The target is phosphoribosyl-ATP pyrophosphatase from Gammaproteobacteria, or possibly one domain of it: MSNVLKQLETILQQRKQEDSTSSYVASLYDKGLDTILKKIGEEATETVIAAKSGDKEQIIYETADLWFHSLVLLAQQDLSAEDVLNELERRFGLSGLDEKASRTK

The starting nanobody, numbered sequentially along its chain, is: DVQLVESGGGVVQPGGSLRLSCVASGYTRGVGIYGWYRQAPGKEREKVAHIDDDDSTTYADSAKGRFTISRDESKNTVYLQMNSLRPEDTAAYYCRAIDKVLGPEYWGQGTLVTVSS

Predicted structure:
């Protein structure tokens, strides 16, 4: 995982302590969960639009916006990108040959 | 990139009104917050008002009740309506755009407001 993702998570946690007028993310935390969820839906829609248009630069840009707002959701819920990566790794492990482990914490 | 161009500044008497405009161009979808700032000669630049993409607004204490920030999404334009102007409102007024995803901030060239008796 790139250092960028870890840096983003650190910033997102710091922004929980900031005044809601000092940054976009601080304003999202102040507005609450429903606003963050709305942004995720909007950015997902914009990603679809960018892909249909075939504009590769815009696809990257809107995907980054979608990822960012997903990280905001995780941080708001006291979760992290590591939690998501662990779940994905678990799914790769389920394709493992001799390990027939049930889901663990 | 986002480019911001302010207009609407001028000379006005105390108690008068002005409306500033900030036209945004370029990739404006990345902007999460627009703001108006001002800088009087010899002073540090200070926040006047912010508006976000849900039209929620905040104001500096010096602007509350007298100034209104608004936007017209269809024109990519942000406004600052300034009423009951005072000599201490004399400053260069700047439009600022704050990116959603920690991108660079953007500033306009400024527009001068002079309030004189």
């Amino acid at each position: 995982m790139s250092n960028v993702l870890k840096q983003l998570e650190t910033i997102l946690q710091q922004r929980k302590q900031e005044d809601s007028t000092s940054s976009y993310v601080a304003s999202l935390y102040d507005k609450g969960l429903d606003t963050i969820l709305k942004k995720i839906g909007e950015e997902a829609t914009e990603t679809v639009i960018a892909a249909k248009s075939g504009d590769k630069e815009q696809i990257i840009y809107e995907t980054a916006d979608l990822w960012f707002h997903s990280l905001v959701l995780l941080a708001q819920q006291d979760l992290s990108a590591e939690d998501v990566l662990n779940e994905l790794e678990r799914r790769f492990g389920l394709s493992g040959l001799d390990e027939k482990a049930s889901r663990t914490k | 990139d986002v480019q911001l161009v302010e207009s609407g500044g001028g000379v006005v008497q105390p108690g008068g009104s002005l409306r500033l405009s900030c036209v945004a161009s370029g990739y404006t979808r990345g902007v999460g917050i627009y703001g108006w700032y001002r800088q009087a000669p010899g002073k540090e630049r200070e926040k006047v008002a912010h508006i976000d993409d849900d039209d929620s607004t905040t104001y500096a204490d010096s602007a509350k009740g007298r100034f209104t920030i608004s936007r017209d999404e269809s024109k990519n334009t942000v406004y600052l309506q300034m009423n009951s102007l005072r000599p201490e409102d004399t400053a260069a007024y700047y439009c600022r755009a704050i990116d959603k995803v920690l991108g660079p901030e953007y500033w306009g060239q400024g527009t001068l407001v002079t309030v004189s008796s």

Every structure and every effect on binding described here is a computer prediction, not a measurement.

Changing the nanobody's Gly103 to Asp, in CDR3, is predicted to improve binding. The glycine has no stable contact with the target, whereas the carboxylate forms a salt bridge with Arg15 on a target helix. That new pairing probably outweighs a shift in CDR2, where the binder's Asp54 loses its salt bridge to target Lys31 and lies near the similarly charged Glu42. This mutant becomes the working design.

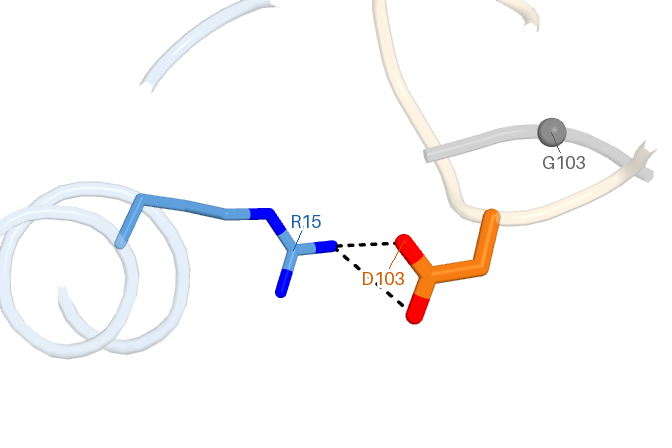
Gly103 to Asp beside target Arg15, with the old side chain in gray, the new one in orange and target residues in blue. Here and below, any dashes link polar atoms that lie close in one sampled model; the text counts only contacts that most of the models share.

Tyr27 to Arg with Gly32 to Lys, both in CDR1, ranks worse than the working design. Lys32 rests against target Tyr24, which the glycine only grazes, but Arg27 gives up the tyrosine's packing on target Tyr61 and finds no lasting partner. Losing that aromatic contact is a plausible cost, though the two effects cannot be separated.

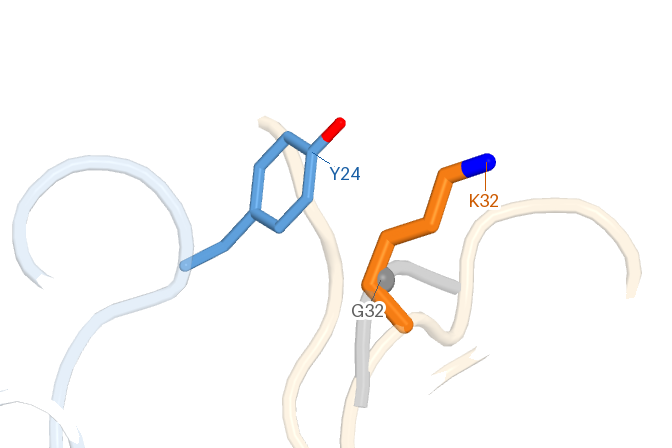
Gly32 to Lys, shown with target Tyr24.

In CDR3, Val101 to Tyr together with Asp103 to Trp is computed to be unfavorable. Tyr101 keeps the valine's contact with target Phe68 and adds a hydrogen bond to Asp65. Trp103, however, makes no persistent contact, and the salt bridge to Arg15 is gone, which may cost more than the tyrosine brings.

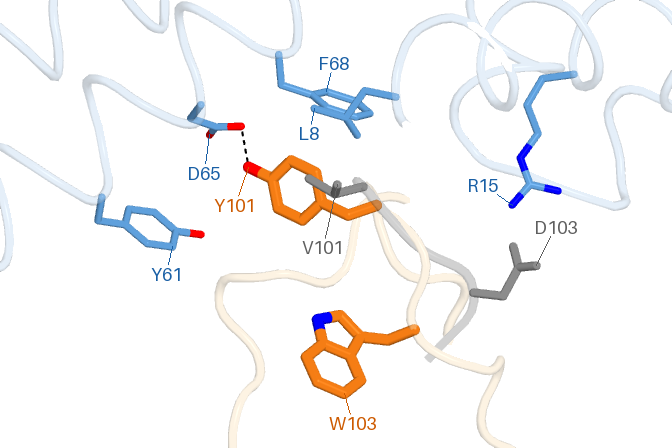
Val101 to Tyr and Asp103 to Trp, with target Leu8, Arg15, Tyr61, Asp65 and Phe68.

With Arg29 to Tyr alone, predicted binding is weaker. This CDR1 arginine forms a salt bridge with target Glu62, which a neutral ring cannot reproduce. The mutant cannot be placed reliably on the target, so the loss of charge is a reasonable explanation but only an inference.

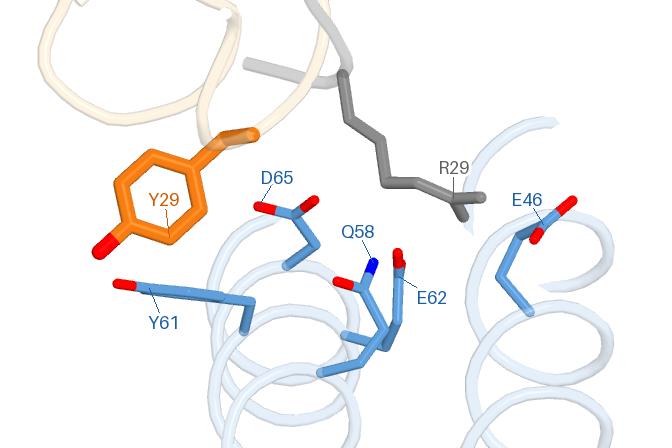
Arg29 to Tyr, overlaid on the earlier pose near target Gln58, Tyr61 and Glu62.

Combining Gly32 to Asp with Lys100 to Leu ranks far worse, and no trustworthy pose emerges. In the working design, Lys100 of CDR3 lies against target Tyr24 and pairs with Glu43, despite the nearby positive charge of target Lys39. Leucine removes that charge pairing, while Asp32 introduces a carboxylate next to the Tyr24 ring. Either could be responsible.

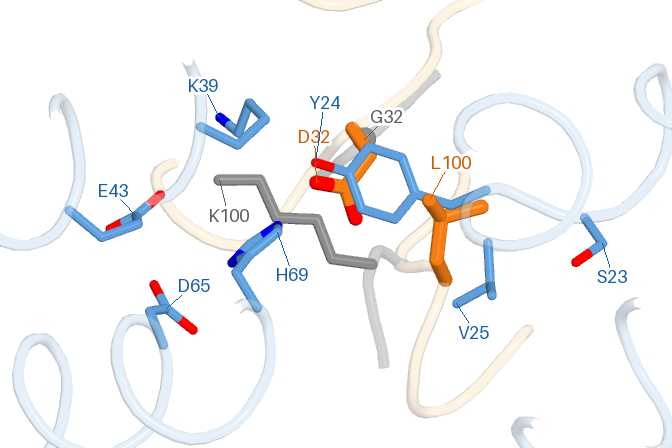
Lys100 to Leu and Gly32 to Asp, overlaid on the earlier pose near target Tyr24, Lys39 and Glu43.

Gly32 to His with Lys100 to Arg is predicted to impair binding, although the local contacts look reasonable. Arg100 preserves the lysine's interactions and extends the salt bridging to target Asp65, and His32 packs against Tyr24. The binder's Ile33 loses its own contact with that ring, so the new side chains may be displacing useful packing.

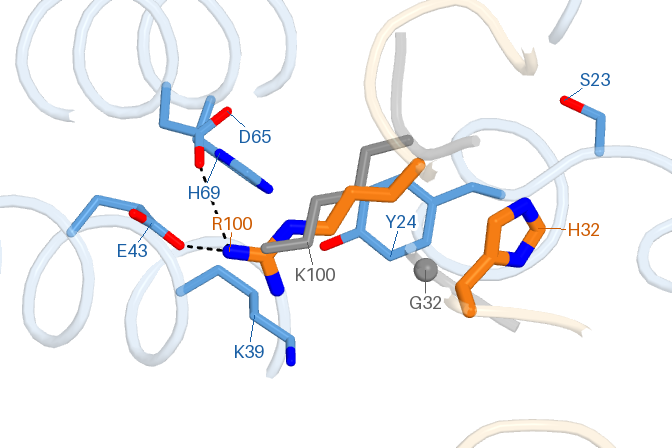
Lys100 to Arg and Gly32 to His, with target Tyr24, Lys39, Glu43 and Asp65.

Reversing a charge with Arg29 to Glu is computed to be unfavorable. The salt bridge to target Glu62 disappears, and the glutamate merely brushes Tyr61. Taken with the tyrosine mutant, this suggests that a positive side chain suits this acidic part of the helix.

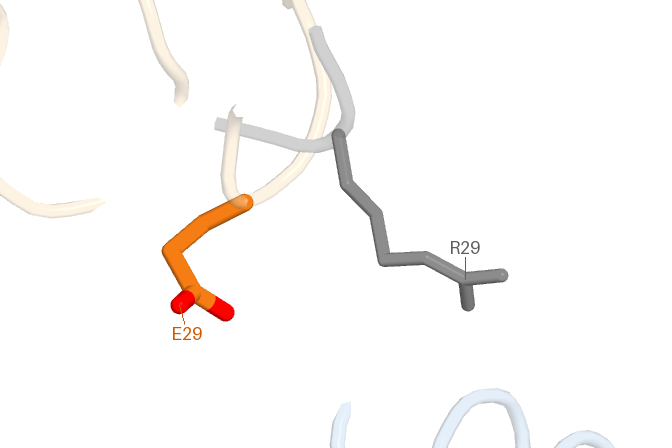
Arg29 to Glu, with the old binder overlaid on the new pose and no target residue near enough to draw.

Predicted binding is also weaker for Gly32 to Lys with Ser56 to Gln. Lys32 again packs on target Tyr24, while Gln56 in CDR2 remains at the fringe of target Lys31, as the serine does. The binder even gains contacts elsewhere, between its Asp54 and target Lys39 and between its Lys100 and target Phe68, so the contacts do not account for the result.

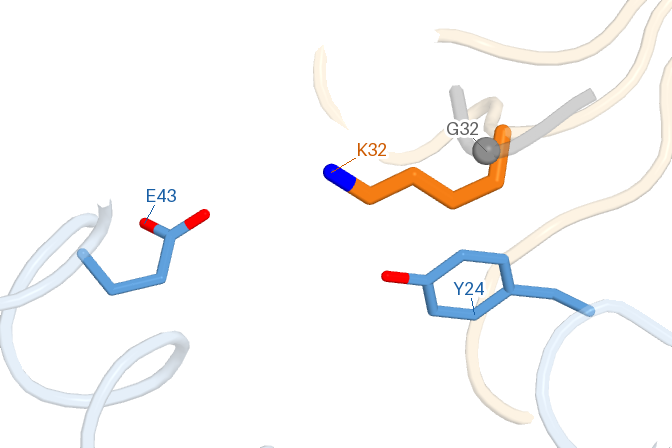
Gly32 to Lys, shown with target Tyr24 and Glu43.

The mutant carrying Gly32 to Pro and Lys100 to His ranks worse and has no dependable pose. Proline restricts the backbone where glycine leaves it free, and histidine, shorter than lysine and mostly neutral, is a poor replacement in the salt bridge to target Glu43. Both may contribute.

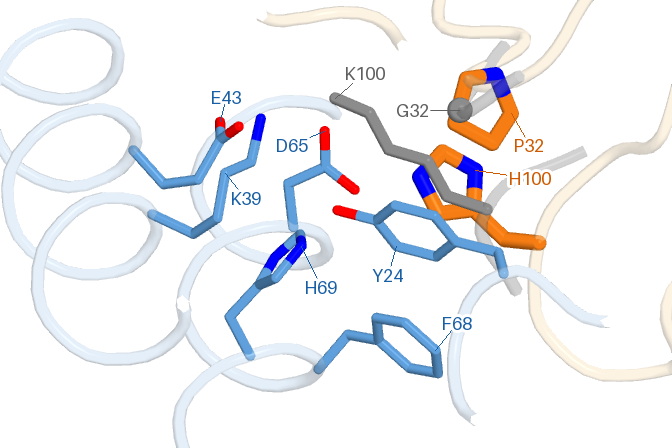
Lys100 to His and Gly32 to Pro, with target Tyr24, Lys39, Glu43 and Asp65.

Gly32 to Ala with Ser56 to Asn, a modest pair of substitutions, is predicted to impair binding. The new methyl group packs on target Tyr24, and Asn56 stays in marginal contact with Lys31. The binder's framework Lys47 gains bonds to target Asp19 and Thr21, but CDR1 loses both the packing of Tyr27 on Tyr61 and the bridge from Arg29 to Glu62. Even a small addition at position 32 may shift how that loop sits, though Asn56 cannot be ruled out.

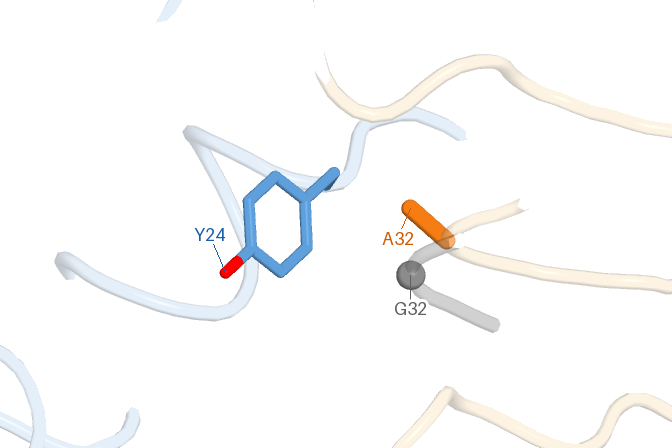
Gly32 to Ala, shown with target Tyr24.

Lys100 to Leu on its own is computed to be strongly unfavorable, with no reliable placement of the binder. This substitution is therefore damaging without any help from Asp32. Leucine could in principle pack on target Tyr24, but it offers nothing to the neighboring acids, Glu43 and Asp65, whereas lysine supplies both a hydrocarbon stem and a charged tip.

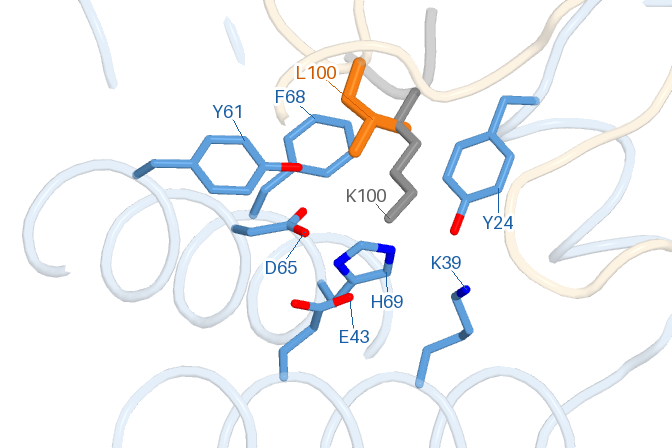
Lys100 to Leu among target residues including Tyr24, Glu43 and Asp65.

For Gly32 to Leu alone, predicted binding is much weaker, and the pose is uncertain. The glycine's light contact with target Tyr24 apparently does not mark a pocket waiting to be filled. Bulk cannot be the whole explanation, since lysine and histidine are accommodated there in other mutants.

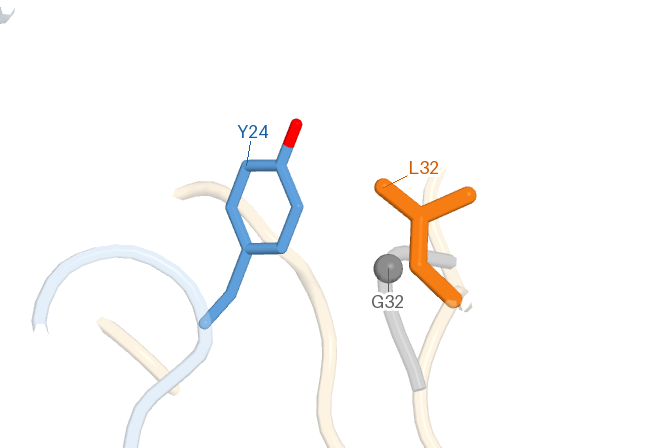
Gly32 to Leu, shown with target Tyr24.

Gly32 to Asp by itself likewise ranks far worse and leaves the binding geometry unresolved. Since an acidic and a hydrophobic side chain both fare so poorly beside target Tyr24, what matters may be the glycine itself, perhaps for the backbone conformations it allows CDR1.

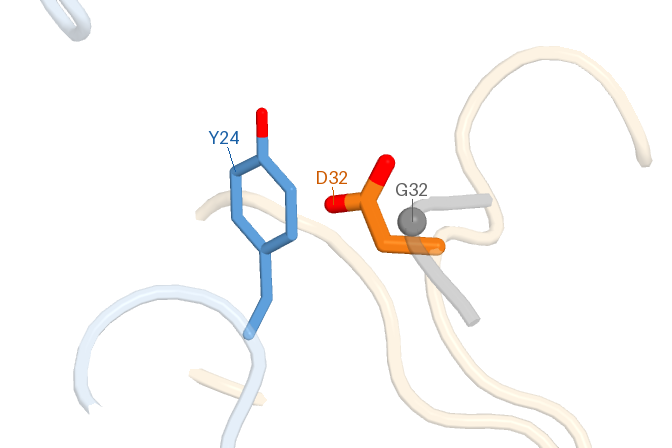
Gly32 to Asp, shown with target Tyr24.

Ser56 to Asp with Pro104 to Ile is computed to be favorable. Where the serine hardly reaches target Lys31, Asp56 packs against it and forms a salt bridge, something neither neutral amide achieves in the earlier mutants. Position 104 has no stable target contact before or after, but its CDR3 neighbors gain some: the backbone of Leu102 hydrogen bonds to target Arg15, and Asp103 packs against it. The binder's Asp54 also pairs with target Lys39. The gain could come from the added charge, from a loop freed of its proline, or from both, and both substitutions enter the working design.

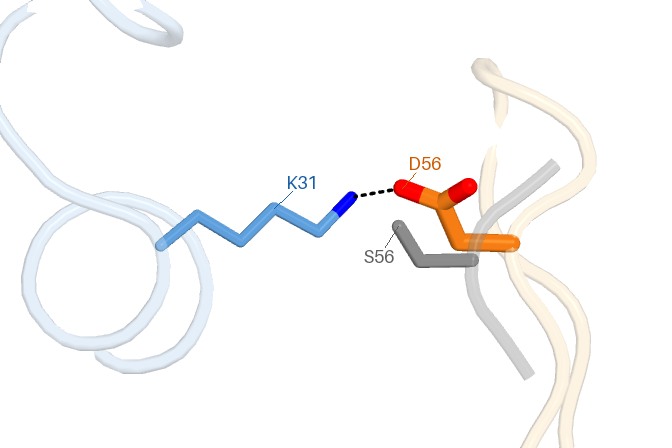
Ser56 to Asp, shown with target Lys31.

Against this new working design, Asp53 to Gln with Arg96 to Lys ranks worse. In CDR2, Gln53 trades a salt bridge with target Lys39 for hydrogen bonds to Lys39 and Tyr24. At the base of CDR3, Lys96 fails to keep the arginine's hydrogen bond to the backbone of Thr21, in a target loop. The binder's Arg29 also loses a backbone hydrogen bond to Tyr61. Both substitutions look mild, yet each gives up a specific interaction.

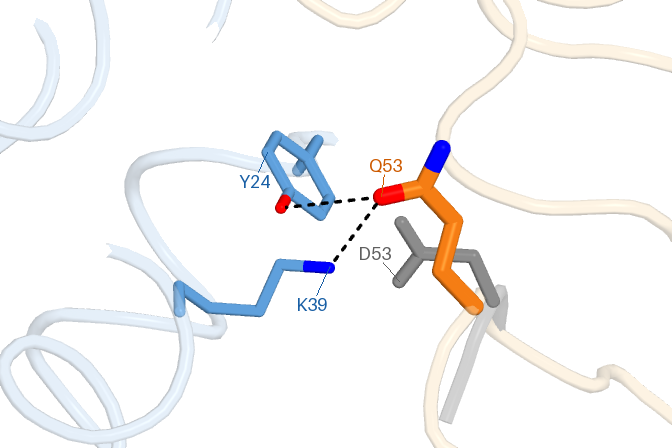
Asp53 to Gln, shown with target Tyr24 and Lys39.

Arg29 to Glu combined with Gly32 to Phe is predicted to impair binding severely, and no convincing pose is found. In the working design, Arg29 now hydrogen bonds to target Gln58, packs on Tyr61 and makes a backbone hydrogen bond to it. Repeating an unfavorable charge reversal while putting a large ring in place of the glycine next to Tyr24 probably disturbs CDR1 at both positions.

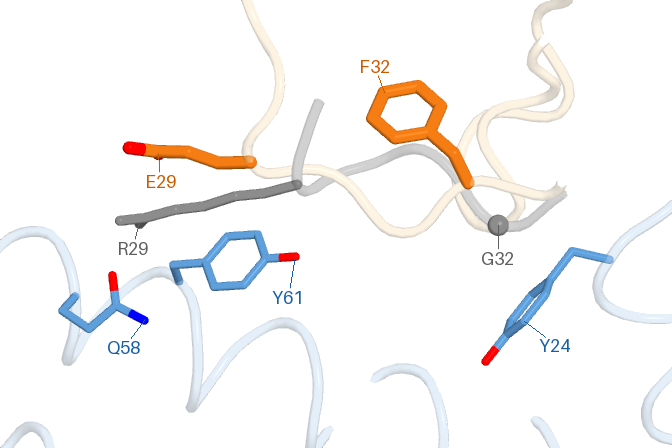
Arg29 to Glu and Gly32 to Phe, overlaid on the earlier pose with target Tyr24, Gln58 and Tyr61.

Predicted binding is weaker with Lys100 to Thr and Leu102 to Tyr. Thr100 still packs on target Tyr24 but loses the salt bridge that the lysine now makes with Asp65. Tyr102 retains the backbone hydrogen bond to Arg15 and adds packing on target Ile11. The lost charge is a plausible cause, in keeping with the leucine result at position 100, although the tyrosine is not tested alone.

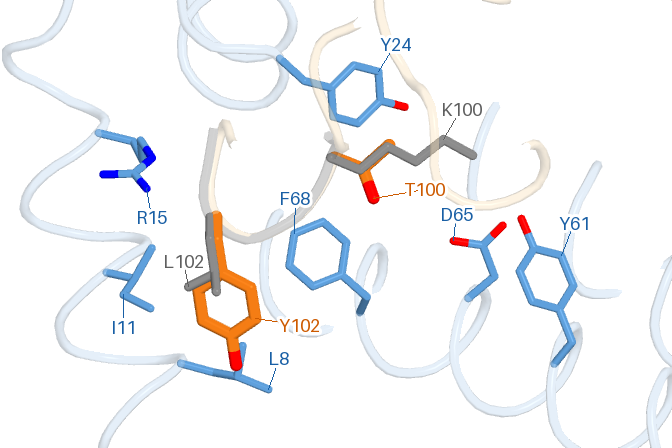
Lys100 to Thr and Leu102 to Tyr, with target Ile11, Arg15, Tyr24 and Asp65.

Tyr27 to Trp with Asp99 to Glu ranks better. Trp27 packs on target Tyr61 as the tyrosine does, while in CDR3 the faint contact of Asp99 with Tyr24 gives way to a glutamate with no regular target partner. The broader indole may cover Tyr61 more effectively, but no new contact explains the gain and neither substitution is isolated. Both are kept in the working design.

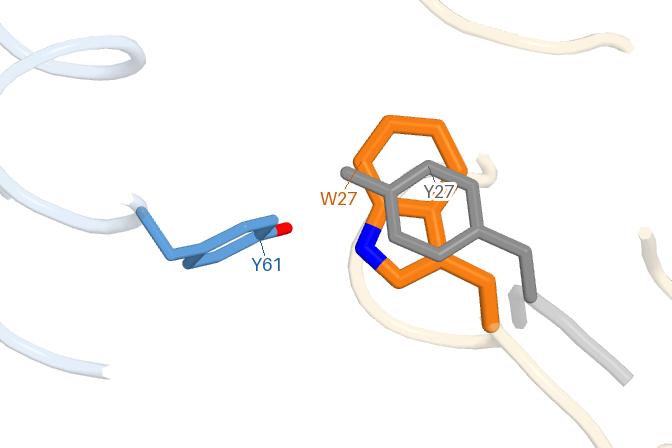
Tyr27 to Trp, shown with target Tyr61.

Asp53 to Arg with Asp54 to Lys is computed to be strongly unfavorable. In the working design, Asp53 pairs with target Lys39, and Asp54 with Lys31, Lys38 and Lys39. Arg53 instead brings a positive charge up to Lys39, and Lys54 only skims Lys38. Removing the clash of charge between Asp54 and target Glu42 seems small compensation for turning an acidic loop basic opposite a cluster of lysines.

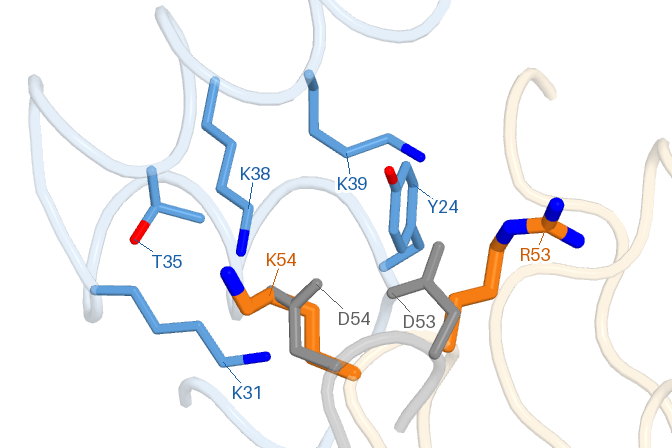
Asp53 to Arg and Asp54 to Lys, with target Lys31, Lys38 and Lys39.

The best design overall carries Tyr27 to Trp, Ser56 to Asp, Asp99 to Glu, Gly103 to Asp and Pro104 to Ile. It ranks far better than the starting nanobody, and its interface is predicted with moderate confidence.

Its sequence is: DVQLVESGGGVVQPGGSLRLSCVASGWTRGVGIYGWYRQAPGKEREKVAHIDDDDDTTYADSAKGRFTISRDESKNTVYLQMNSLRPEDTAAYYCRAIEKVLDIEYWGQGTLVTVSS

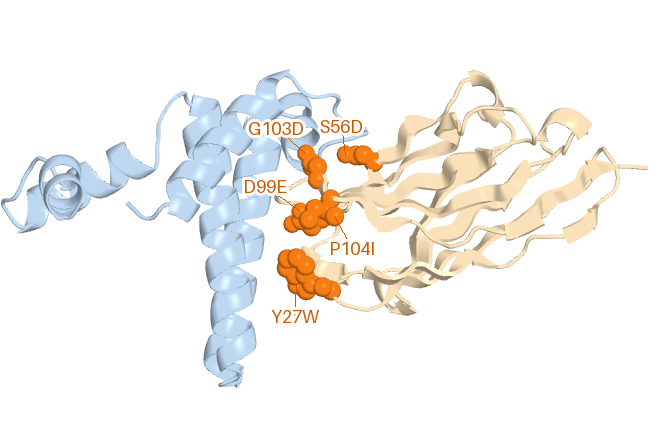
The final complex, with the target in pale blue, the binder in pale orange and the side chains that differ from the start as orange spheres.

The predictions favor a binder that matches this target's charges patch by patch. In CDR2, aspartates at 52, 53, 54 and 56 face the target's Lys31, Lys38 and Lys39, and in CDR3, Asp103 pairs with Arg15 while hydrogen bonding to Ser23 and the backbone of Tyr24. Near the target's acidic residues the preference reverses, with Arg29 meeting Glu62 and Lys100 lying on Tyr24, within reach of Glu43 or Asp65 in some models.

Around these charges, the models favor an aromatic at binder position 27 against target Tyr61, and they retain the hydrophobic Ile33 on Tyr24 and Val101 on Phe68. The binder's Lys47, His50 and Arg96 hold target Thr21, and the backbone of Leu102 bonds to Arg15. The changes to avoid are basic residues at 53 and 54, loss of the positive charge at 29 or 100, and replacement of Gly32, since every mutant with a side chain there ranks worse, even when it adds packing on Tyr24.